Rrf2 family regulator minibinder: interface notes

The target was an Rrf2 family transcriptional regulator from the bacterium Elusimicrobia RIFOXYD2_FULL_34_15, and the binder was an 89-residue helical minibinder.

Target sequence: MKLINKDTDCAVRAILYIEKNSNRLVSTSLLNSEFNISRHYLRKILHILQIKRILKSVKGVKGGFLLVRPADKISLIDLVRIFQGEVNLNKCFFKKKICANIKTCPLRKEVKNIERYVVNRLKAVTIAQLSKKSGEKRRKL

Starting binder sequence: SKKEQEKAYEEEKFSMQVRFLRIKTIAEYYRDEGLVERGKKDLKRQLEQAVKLIKKEAKILDKKLRKKLKKDLKKAKKELEKELEKILQ

Co-folded model of the target and the binder:
């Protein structure tokens, strides 16, 4: 069970890099060299972020991407929803086959409480927070 | 060298332009989201921070070019403030 899939992980890393480098436009080539992630895959992720109005592209020789939302207005739940859909940990595979009333199922109730906690924590984590905590991992050789 | 300093000046000028473009783009976000009053406060803070960073980064320039960049900054800041008022009116 993975909370963050590959697309979301890539998006978070790209957005953090762009936020930390707000003095330049960040190209797919720069992200490719910094993360060793293929340009084709990066273009797909960045295009989705542009459609979702998190990034804006600027064309030209010195072109690239910049954030169009304040970093404290971009939460992990936003990115999870974009790339994975709604968080859903509470699926009953047996439904009415074995339960007369799913709403009173003690197992589903506990799983729903865990799901709510996960969603609330994802809402609380923003790009601004991650950027402040993020160390100096970019400039190693 | 003189050529290295002139290249550094052009890079710092471009960096300044990118920082101000980001601020303008965020202003458009606040307008589009209907958050104009919160936007004004946040954008003032972001502009003050950007100006501070631009001045800090300019320290790599010699005195002549640093003065030139500060003149560019004053002009660009005034122009950006006019644009922000128009966007958020």
């Amino acid at each position: 069970m993975k909370l963050i899939n590959k697309d979301t992980d890539c998006a978070v890393r790209a957005i953090l890099y762009i936020e930390k480098n707000s003095n330049r436009l960040v190209s797919t080539s720069l992200l490719n060299s910094e993360f060793n992630i293929s340009r084709h895959y990066l273009r797909k992720i960045l295009h989705i972020l542009q459609i979702k109005r998190i990034l804006k592209s600027v064309k030209g020789v010195k072109g690239g991407f910049l954030l169009v939302r304040p970093a404290d207005k971009i939460s992990l739940i936003d990115l999870v929803r974009i790339f994975q859909g709604e968080v859903n940990l509470n699926k009953c595979f047996f439904k009415k086959k074995i339960c007369a009333n799913i709403k009173t199922c003690p197992l589903r109730k506990e799983v729903k409480n865990i799901e709510r906690y996960v969603v609330n924590r994802l809402k609380a984590v923003t790009i601004a927070q991650l950027s402040k905590k993020s160390g100096e991992k970019r400039r190693k050789l | 060298s003189k050529k290295e300093q002139e290249k550094a000046y052009e890079e710092e000028k471009f960096s300044m332009q990118v920082r101000f473009l980001r601020i303008k783009t965020i202003a458009e976000y606040y307008r589009d989201e209907g958050l104009v009053e919160r936007g004004k406060k946040d954008l003032k803070r972001q502009l003050e921070q950007a100006v501070k960073l631009i001045k800090k980064e300019a320290k790599i320039l010699d005195k002549k070019l640093r003065k030139k960049l500060k003149k560019d900054l004053k002009k660009a800041k005034k122009e950006l403030e006019k644009e922000l008022e128009k966007i958020l009116q």

Every structure and every outcome below was computed; nothing here was measured in an assay.

The target site combined a greasy strand surface, Leu66 and Leu67, with loops carrying Ser22 to Leu25, Lys62 and Val68 to Lys73. It was rich in positive charge (Arg24, Lys56, Lys62, Arg69, Lys73), with Glu19 as a nearby acid. The binder's first helix supplied most of the contacts. Its Phe14, Ser15, Val18 and Arg19 faced the 22–25 loop and Lys62, Leu21, Arg22 and Thr25 faced the strand, and Ile26, Tyr29 and Tyr30 reached Pro70. In each trial, changes were made to the baseline, meaning the best design so far.

Trial 1. L21Y/E57N altered two helix positions. Binder Leu21 packed on target Leu66, while Glu57 only grazed Asn23. The pair scored below the baseline and was dropped. Tyr21 kept Leu66 and added packing and a hydrogen bond to Lys56, but binder Arg22 lost its hydrogen bond to the Leu67 backbone and Thr25 lost Leu66. The larger ring may have cost more at its neighbors than it gained, though E57N was not tested separately.

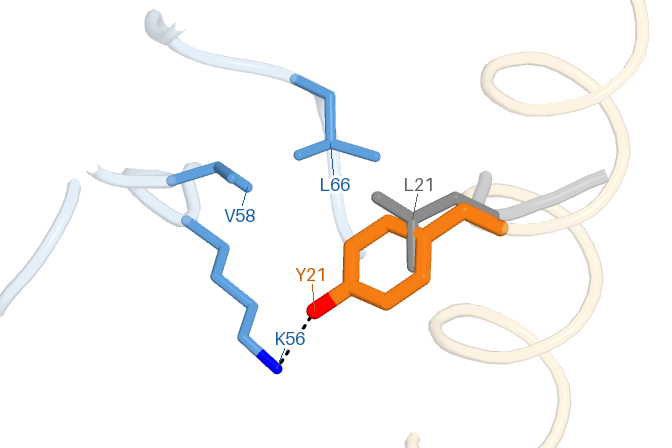
L21Y in close-up, with the old side chain gray, the new one orange, and target Lys56, Val58 and Leu66 blue. Each close-up shows one of several predicted models, with close polar atoms joined by dashes; a bond that most other predictions lack is treated as absent in the text.

Trial 2. S15T/V18I enlarged two side chains facing the 22–25 loop. Ser15 packed on Asn23 and hydrogen-bonded to its backbone; Val18 packed on Asn23, Arg24 and Leu25. Predicted binding was far weaker, so the baseline stood. Thr15 kept the packing but not the hydrogen bond, and Ile18 no longer touched Asn23. The added bulk may have fitted poorly here, but the trial could not say at which position.

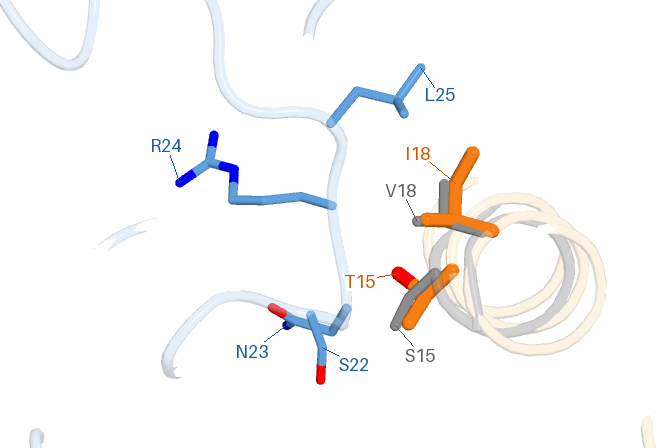
S15T and V18I beside target Ser22, Asn23, Arg24 and Leu25.

Trial 3. D42A removed a negative charge from the second helix, where Asp42 made only marginal contact with target Pro70. The score was essentially unchanged, and the change was not kept. Ala42 had no steady contact with the target. So little had been touching at this position that a small effect was unsurprising.

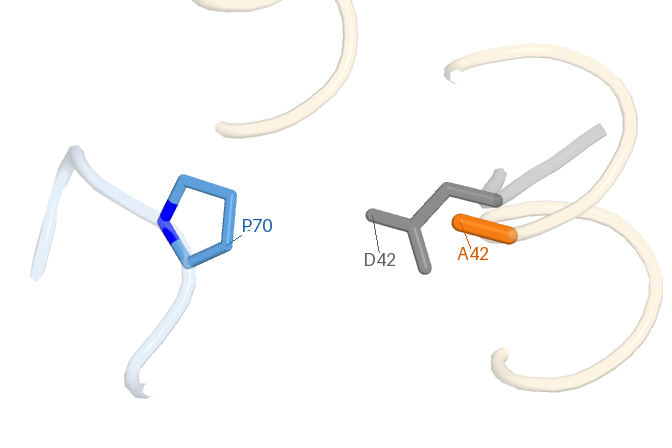
D42A near target Pro70.

Trial 4. Y29W/D32N changed two residues near the end of the first helix. Tyr29 packed on target Arg69 and Pro70; Asp32 had no steady contact. This pair was predicted to stabilize the complex, and both changes entered the baseline. Trp29 held the old contacts and also reached Lys73, plausibly because its aromatic surface is larger. Asn32 still touched nothing, but its share of the gain was not isolated.

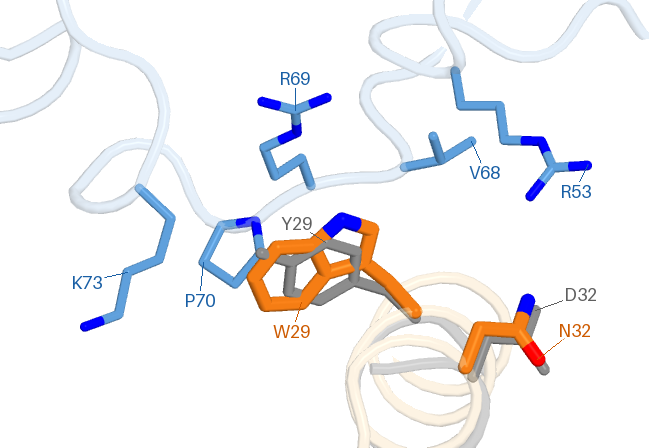
Y29W and D32N, with target Arg53, Val68, Arg69, Pro70 and Lys73.

Trial 5. F14W/D42E paired a larger aromatic with a longer acid. Phe14 packed on target Lys62, and Asp42 barely met Pro70. Overall the score hardly moved, and neither change was carried forward. Trp14 added Leu25 to its Lys62 contact, while Thr25 lost Leu66 and Glu42 made no steady contact. The gain in one place may have been offset by the loss in the other.

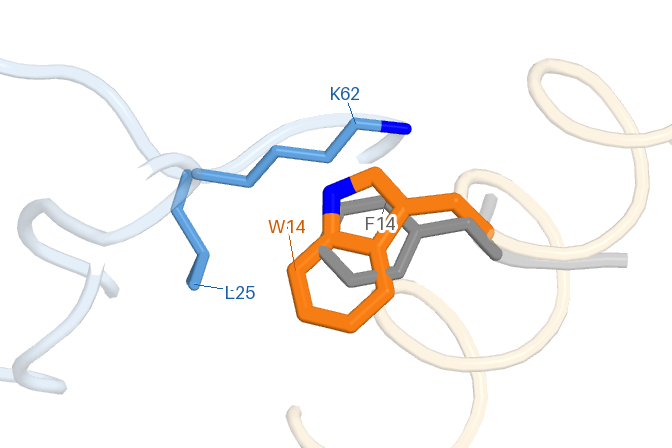
F14W beside target Leu25 and Lys62.

Trial 6. V18P/D42E put a proline in the middle of the first helix, replacing the valine that packed on Asn23, Arg24 and Leu25; Asp42 again had only slight contact with Pro70. The complex was predicted to be strongly destabilized, and the baseline was retained. Pro18 touched the same three residues, but Ser15 lost its hydrogen bond to the Asn23 backbone. Proline disrupts helices, which is the likeliest cause, especially as D42E had accompanied a neutral result in trial 5.

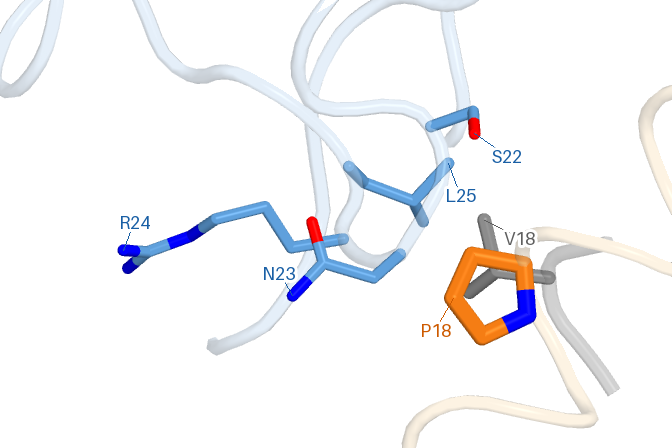
V18P beside target Ser22, Asn23, Arg24 and Leu25.

Trial 7. V18M/L21F swapped two hydrophobic residues for larger ones. Val18 covered Asn23, Arg24 and Leu25, and Leu21 covered Leu66. The result fell far below the baseline, which stayed in place. Both new residues kept the same listed contacts, so the contacts do not explain the drop. Excess size is a possible reason, but the two changes were not separated.

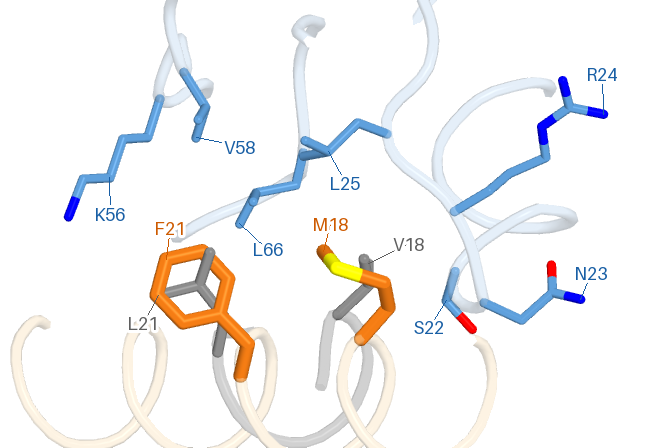
V18M and L21F, with target Ser22, Asn23, Arg24, Leu25, Lys56, Val58 and Leu66.

Trial 8. Y30I replaced an aromatic residue that packed on target Pro70. Predicted binding became weaker, and Tyr30 was kept. Ile30 had no steady contact with the target. As this was a single change, the drop belongs to it, and the lost packing on Pro70 is the probable reason.

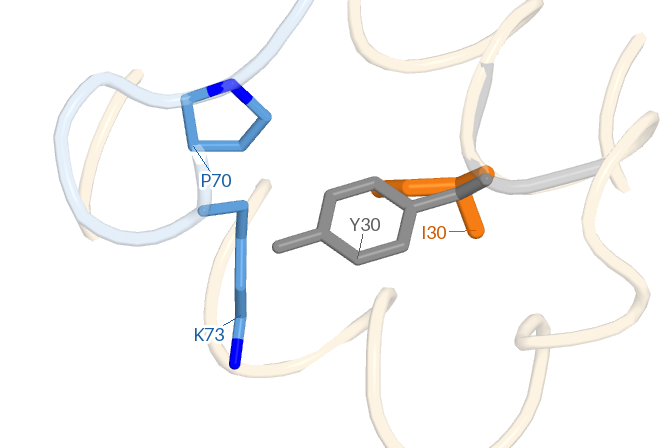
Y30I near target Pro70 and Lys73.

Trial 9. R22W/I26E exchanged a charged residue for an aromatic one and a hydrophobic residue for an acid. Arg22 formed a salt bridge with target Glu19 and packed on Leu67; Ile26 packed on Pro70. This variant scored far below the baseline and was rejected. The prediction did not settle on a reliable placement, so its new contacts cannot be read. Losing the Glu19 pairing and putting a charge in a hydrophobic contact may both have hurt.

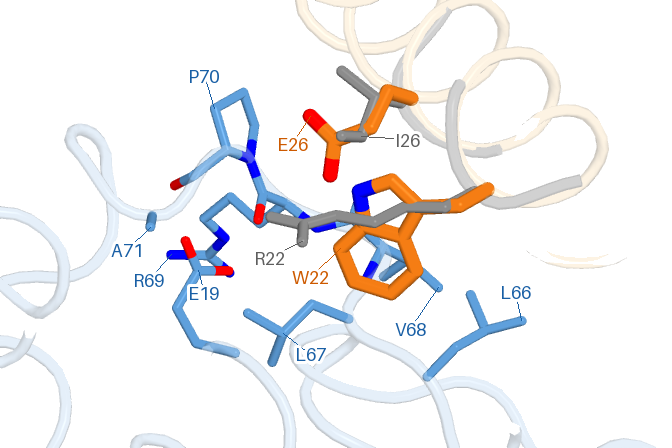
R22W and I26E, laid onto the earlier design's pose, with target Glu19, Leu66, Leu67, Val68, Arg69, Pro70 and Ala71.

Trial 10. F14Y added a single hydroxyl to the ring packed on target Lys62. The complex was predicted to be more stable, and Tyr14 joined the baseline. It packed on Arg24 as well as Lys62 and hydrogen-bonded to the backbone of Leu25 and Lys62. Nearby, binder Glu11 gained a salt bridge with Lys62, though Thr25 lost Leu66. The likely benefit was a polar group added without giving up the aromatic ring.

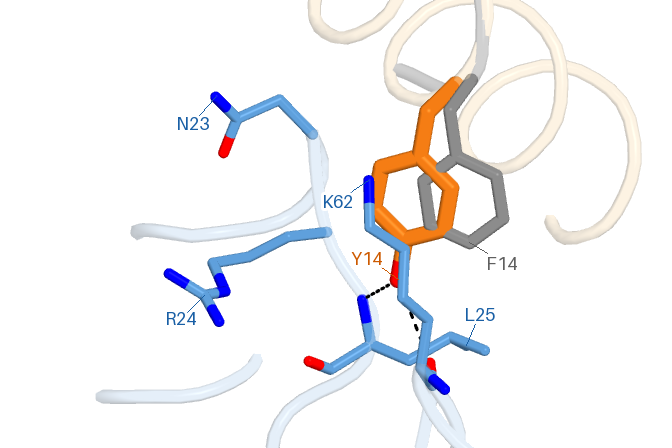
F14Y beside target Asn23, Arg24, Leu25 and Lys62.

Trial 11. I26V trimmed the side chain packed on target Pro70. Its score matched the baseline closely, and Ile26 remained. Val26 still packed on Pro70, while Arg22 gained hydrogen bonds to the backbone of Leu67 and Arg69. Keeping a hydrophobic contact with Pro70 may be why so little changed.

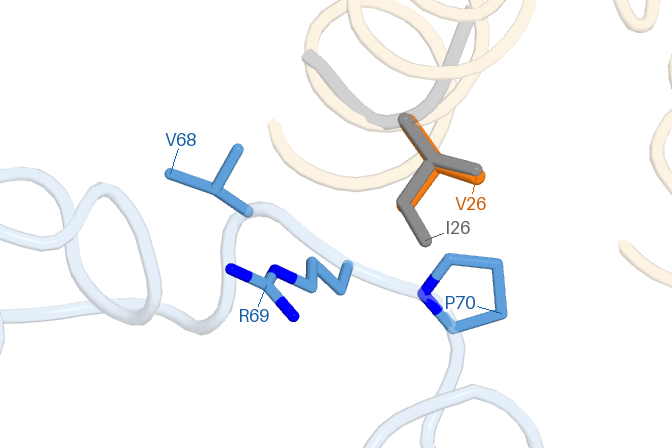
I26V near target Val68, Arg69 and Pro70.

Trial 12. I26F/R38E altered one residue in each of the first two helices. Ile26 packed on Pro70, and Arg38 sat near Lys73, a like charge. The pair scored above the baseline, and both changes were kept. Phe26 spread over Leu67, Val68, Arg69 and Pro70, while Glu38 formed a salt bridge with Lys73. Broader hydrophobic cover and a repaired charge clash are both reasonable explanations, but their shares are unknown.

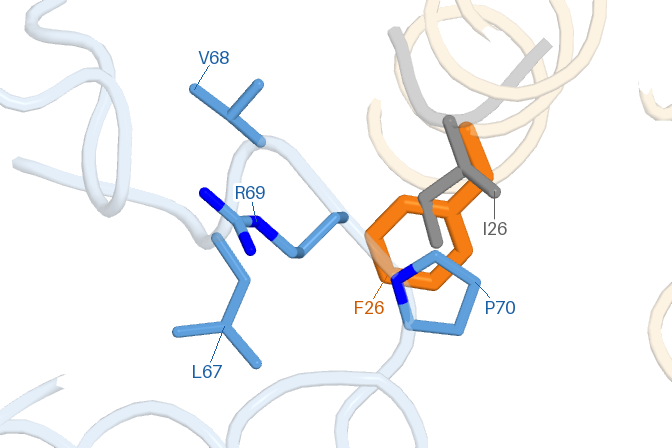
I26F beside target Leu67, Val68, Arg69 and Pro70.

Trial 13. Y14F/Y30L removed two tyrosines. Tyr14 packed on Arg24 and Lys62 and hydrogen-bonded to the backbone of Leu25 and Lys62; Tyr30 packed on Pro70. Predicted binding was much weaker, so both tyrosines stayed. Phe14 touched only Lys62, and Leu30 had no steady contact. The lost hydrogen bonds and lost Pro70 packing probably both counted, in line with trials 8 and 10.

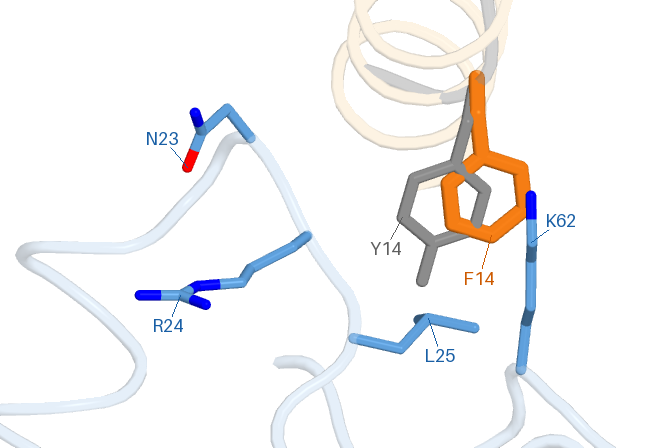
Y14F beside target Asn23, Arg24, Leu25 and Lys62.

Trial 14. R22H replaced the arginine that formed a salt bridge with target Glu19 and packed on Ser22. No meaningful difference was predicted, and Arg22 was retained. His22 packed on Ser22 and Leu66 without the salt bridge, while Thr25 regained Leu66. New packing may have made up for the lost charge pairing.

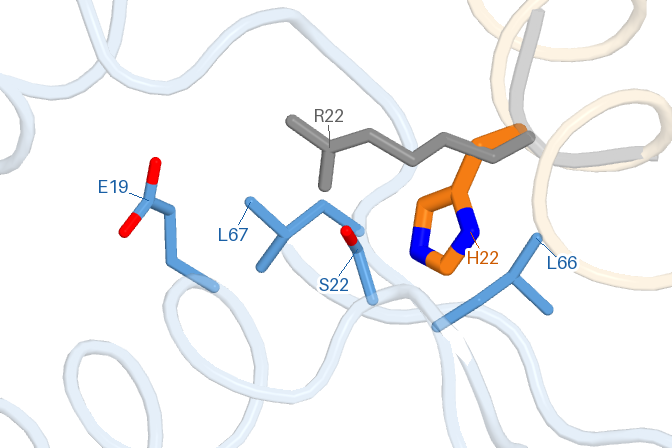
R22H, with target Glu19, Ser22, Leu66 and Leu67.

Trial 15. R22N tested a shorter, uncharged side chain at the same position, again giving up the arginine's contacts with Glu19 and Ser22. The outcome was level with the baseline, which did not change. Asn22 packed on Leu66 and hydrogen-bonded to the Leu67 backbone. As with histidine, contacts with the strand may have compensated for the missing salt bridge.

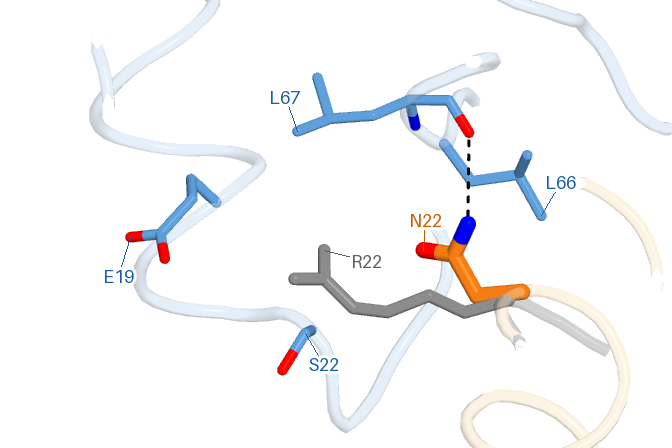
R22N, with target Glu19, Ser22, Leu66 and Leu67.

Trial 16. S15F/R19K changed two residues facing the 22–25 loop. In this baseline Ser15 only brushed Asn23, while Arg19 packed on it. The score was about equal, and neither change was adopted. Phe15 and Lys19 both packed on Asn23. Lysine preserved the positive charge, but phenylalanine's extra contact brought no visible gain.

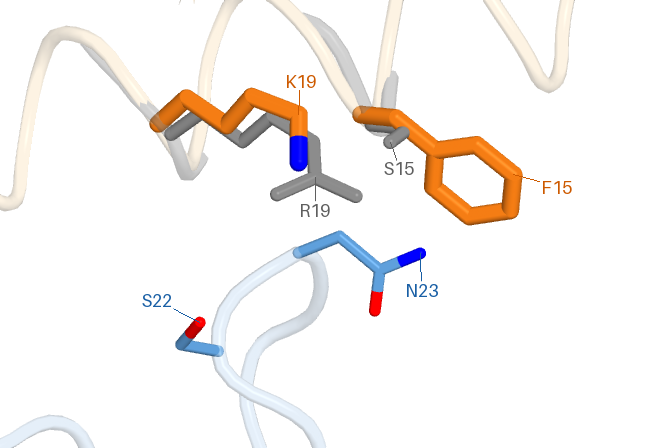
S15F and R19K beside target Ser22 and Asn23.

Trial 17. S15G/I23V trimmed two side chains: Ser15, with its slight contact to Asn23, and Ile23, with no steady target contact. Predicted binding held steady, and the baseline was left alone. Gly15 still only skimmed Asn23, and Val23 touched nothing. Arg19 gained packing and a hydrogen bond to Ser22, without a clear benefit.

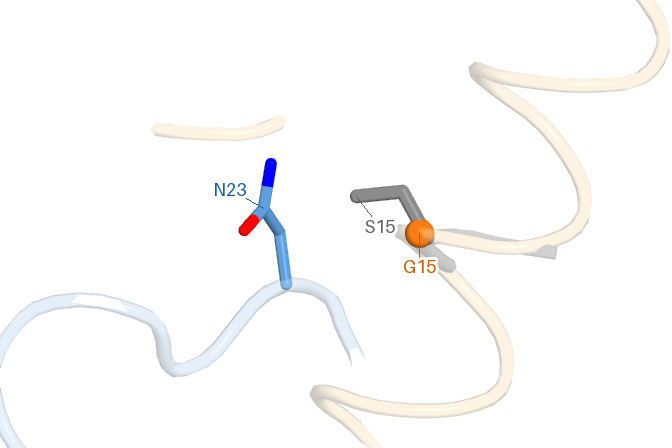
S15G near target Asn23.

Trial 18. Y14D/E38G changed both ends of the interface. Tyr14 held Arg24 and Lys62, with hydrogen bonds to the backbone of Leu25 and Lys62; Glu38 formed a salt bridge with Lys73. The pair came out roughly even with the baseline and was not carried forward. Asp14 formed a salt bridge with Lys62, and Gly38 made no steady contact. The new charge pairing may have covered what was lost, though the separate effects are unknown.

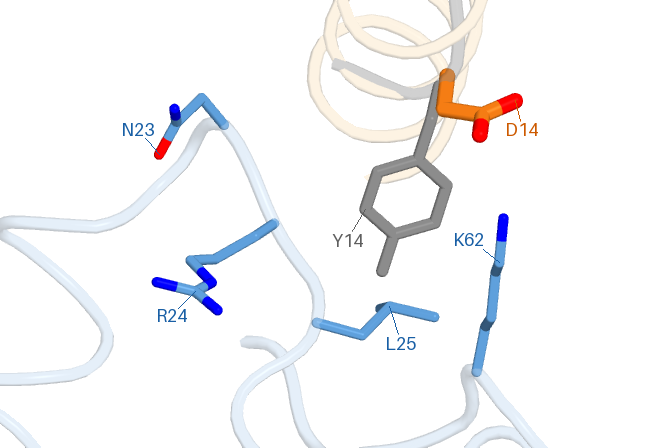
Y14D beside target Asn23, Arg24, Leu25 and Lys62.

Trial 19. T25E/W29E introduced two acids into the first helix. Thr25 packed on target Val68, and Trp29 on Val68, Arg69, Pro70 and Lys73. The complex was predicted to be severely destabilized, and both changes were discarded. No trustworthy placement emerged, so any new contacts are unknown. Losing the tryptophan's broad packing is a likely contributor, but T25E was not isolated.

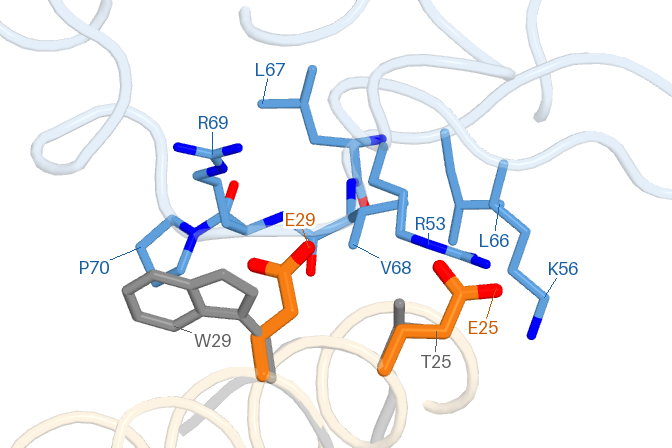
T25E and W29E, laid onto the earlier design's pose, with target Arg53, Lys56, Leu66, Leu67, Val68, Arg69 and Pro70.

The best design overall was the baseline set in trial 12. It carried F14Y, I26F, Y29W, D32N and R38E, and scored far above the starting design.

Final binder sequence: SKKEQEKAYEEEKYSMQVRFLRIKTFAEWYRNEGLVEEGKKDLKRQLEQAVKLIKKEAKILDKKLRKKLKKDLKKAKKELEKELEKILQ

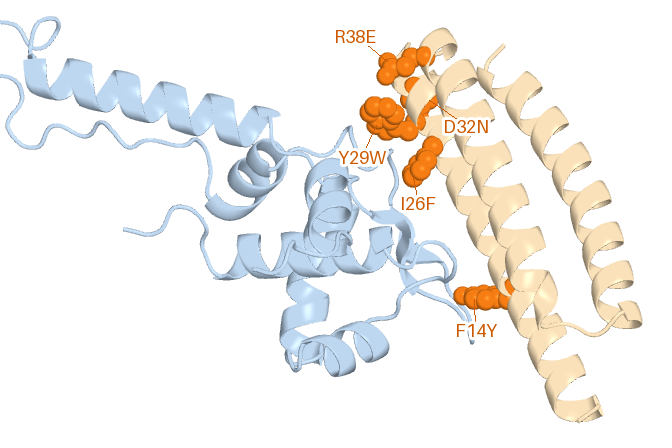
The whole final complex, with the target pale blue, the binder pale orange, and the side chains that differ from the start shown as orange spheres.

What this target wants from a binder, according to the predictions, is a first helix with aromatic residues at both ends of its contact surface. Around target Pro70, they favor Tyr30 and a broad aromatic at position 29; tryptophan did well there, though it arrived with D32N. Position 26 should stay hydrophobic. Valine matched isoleucine, and phenylalanine came with a gain shared with R38E.

Near Lys62, position 14 favors an aromatic ring with a polar group, as in tyrosine. Aspartate may also serve, since it can pair with the lysine, but it was tried only alongside E38G. An acid at position 38 suits Lys73 on charge grounds, though its value was never isolated.

In the middle of the helix, Val18 and Leu21 are best left alone. Every replacement tried there accompanied a loss, even when contacts were kept, although each came with a second change. Positions 15 and 22 look more tolerant: glycine and phenylalanine at 15, and histidine and asparagine at 22, accompanied little change. The Glu19 salt bridge therefore seems dispensable.

The predictions advise against proline within this helix, against aliphatic replacements for Tyr30, and, more tentatively, against acids at positions 25, 26 and 29, where the surface is mainly served by packing.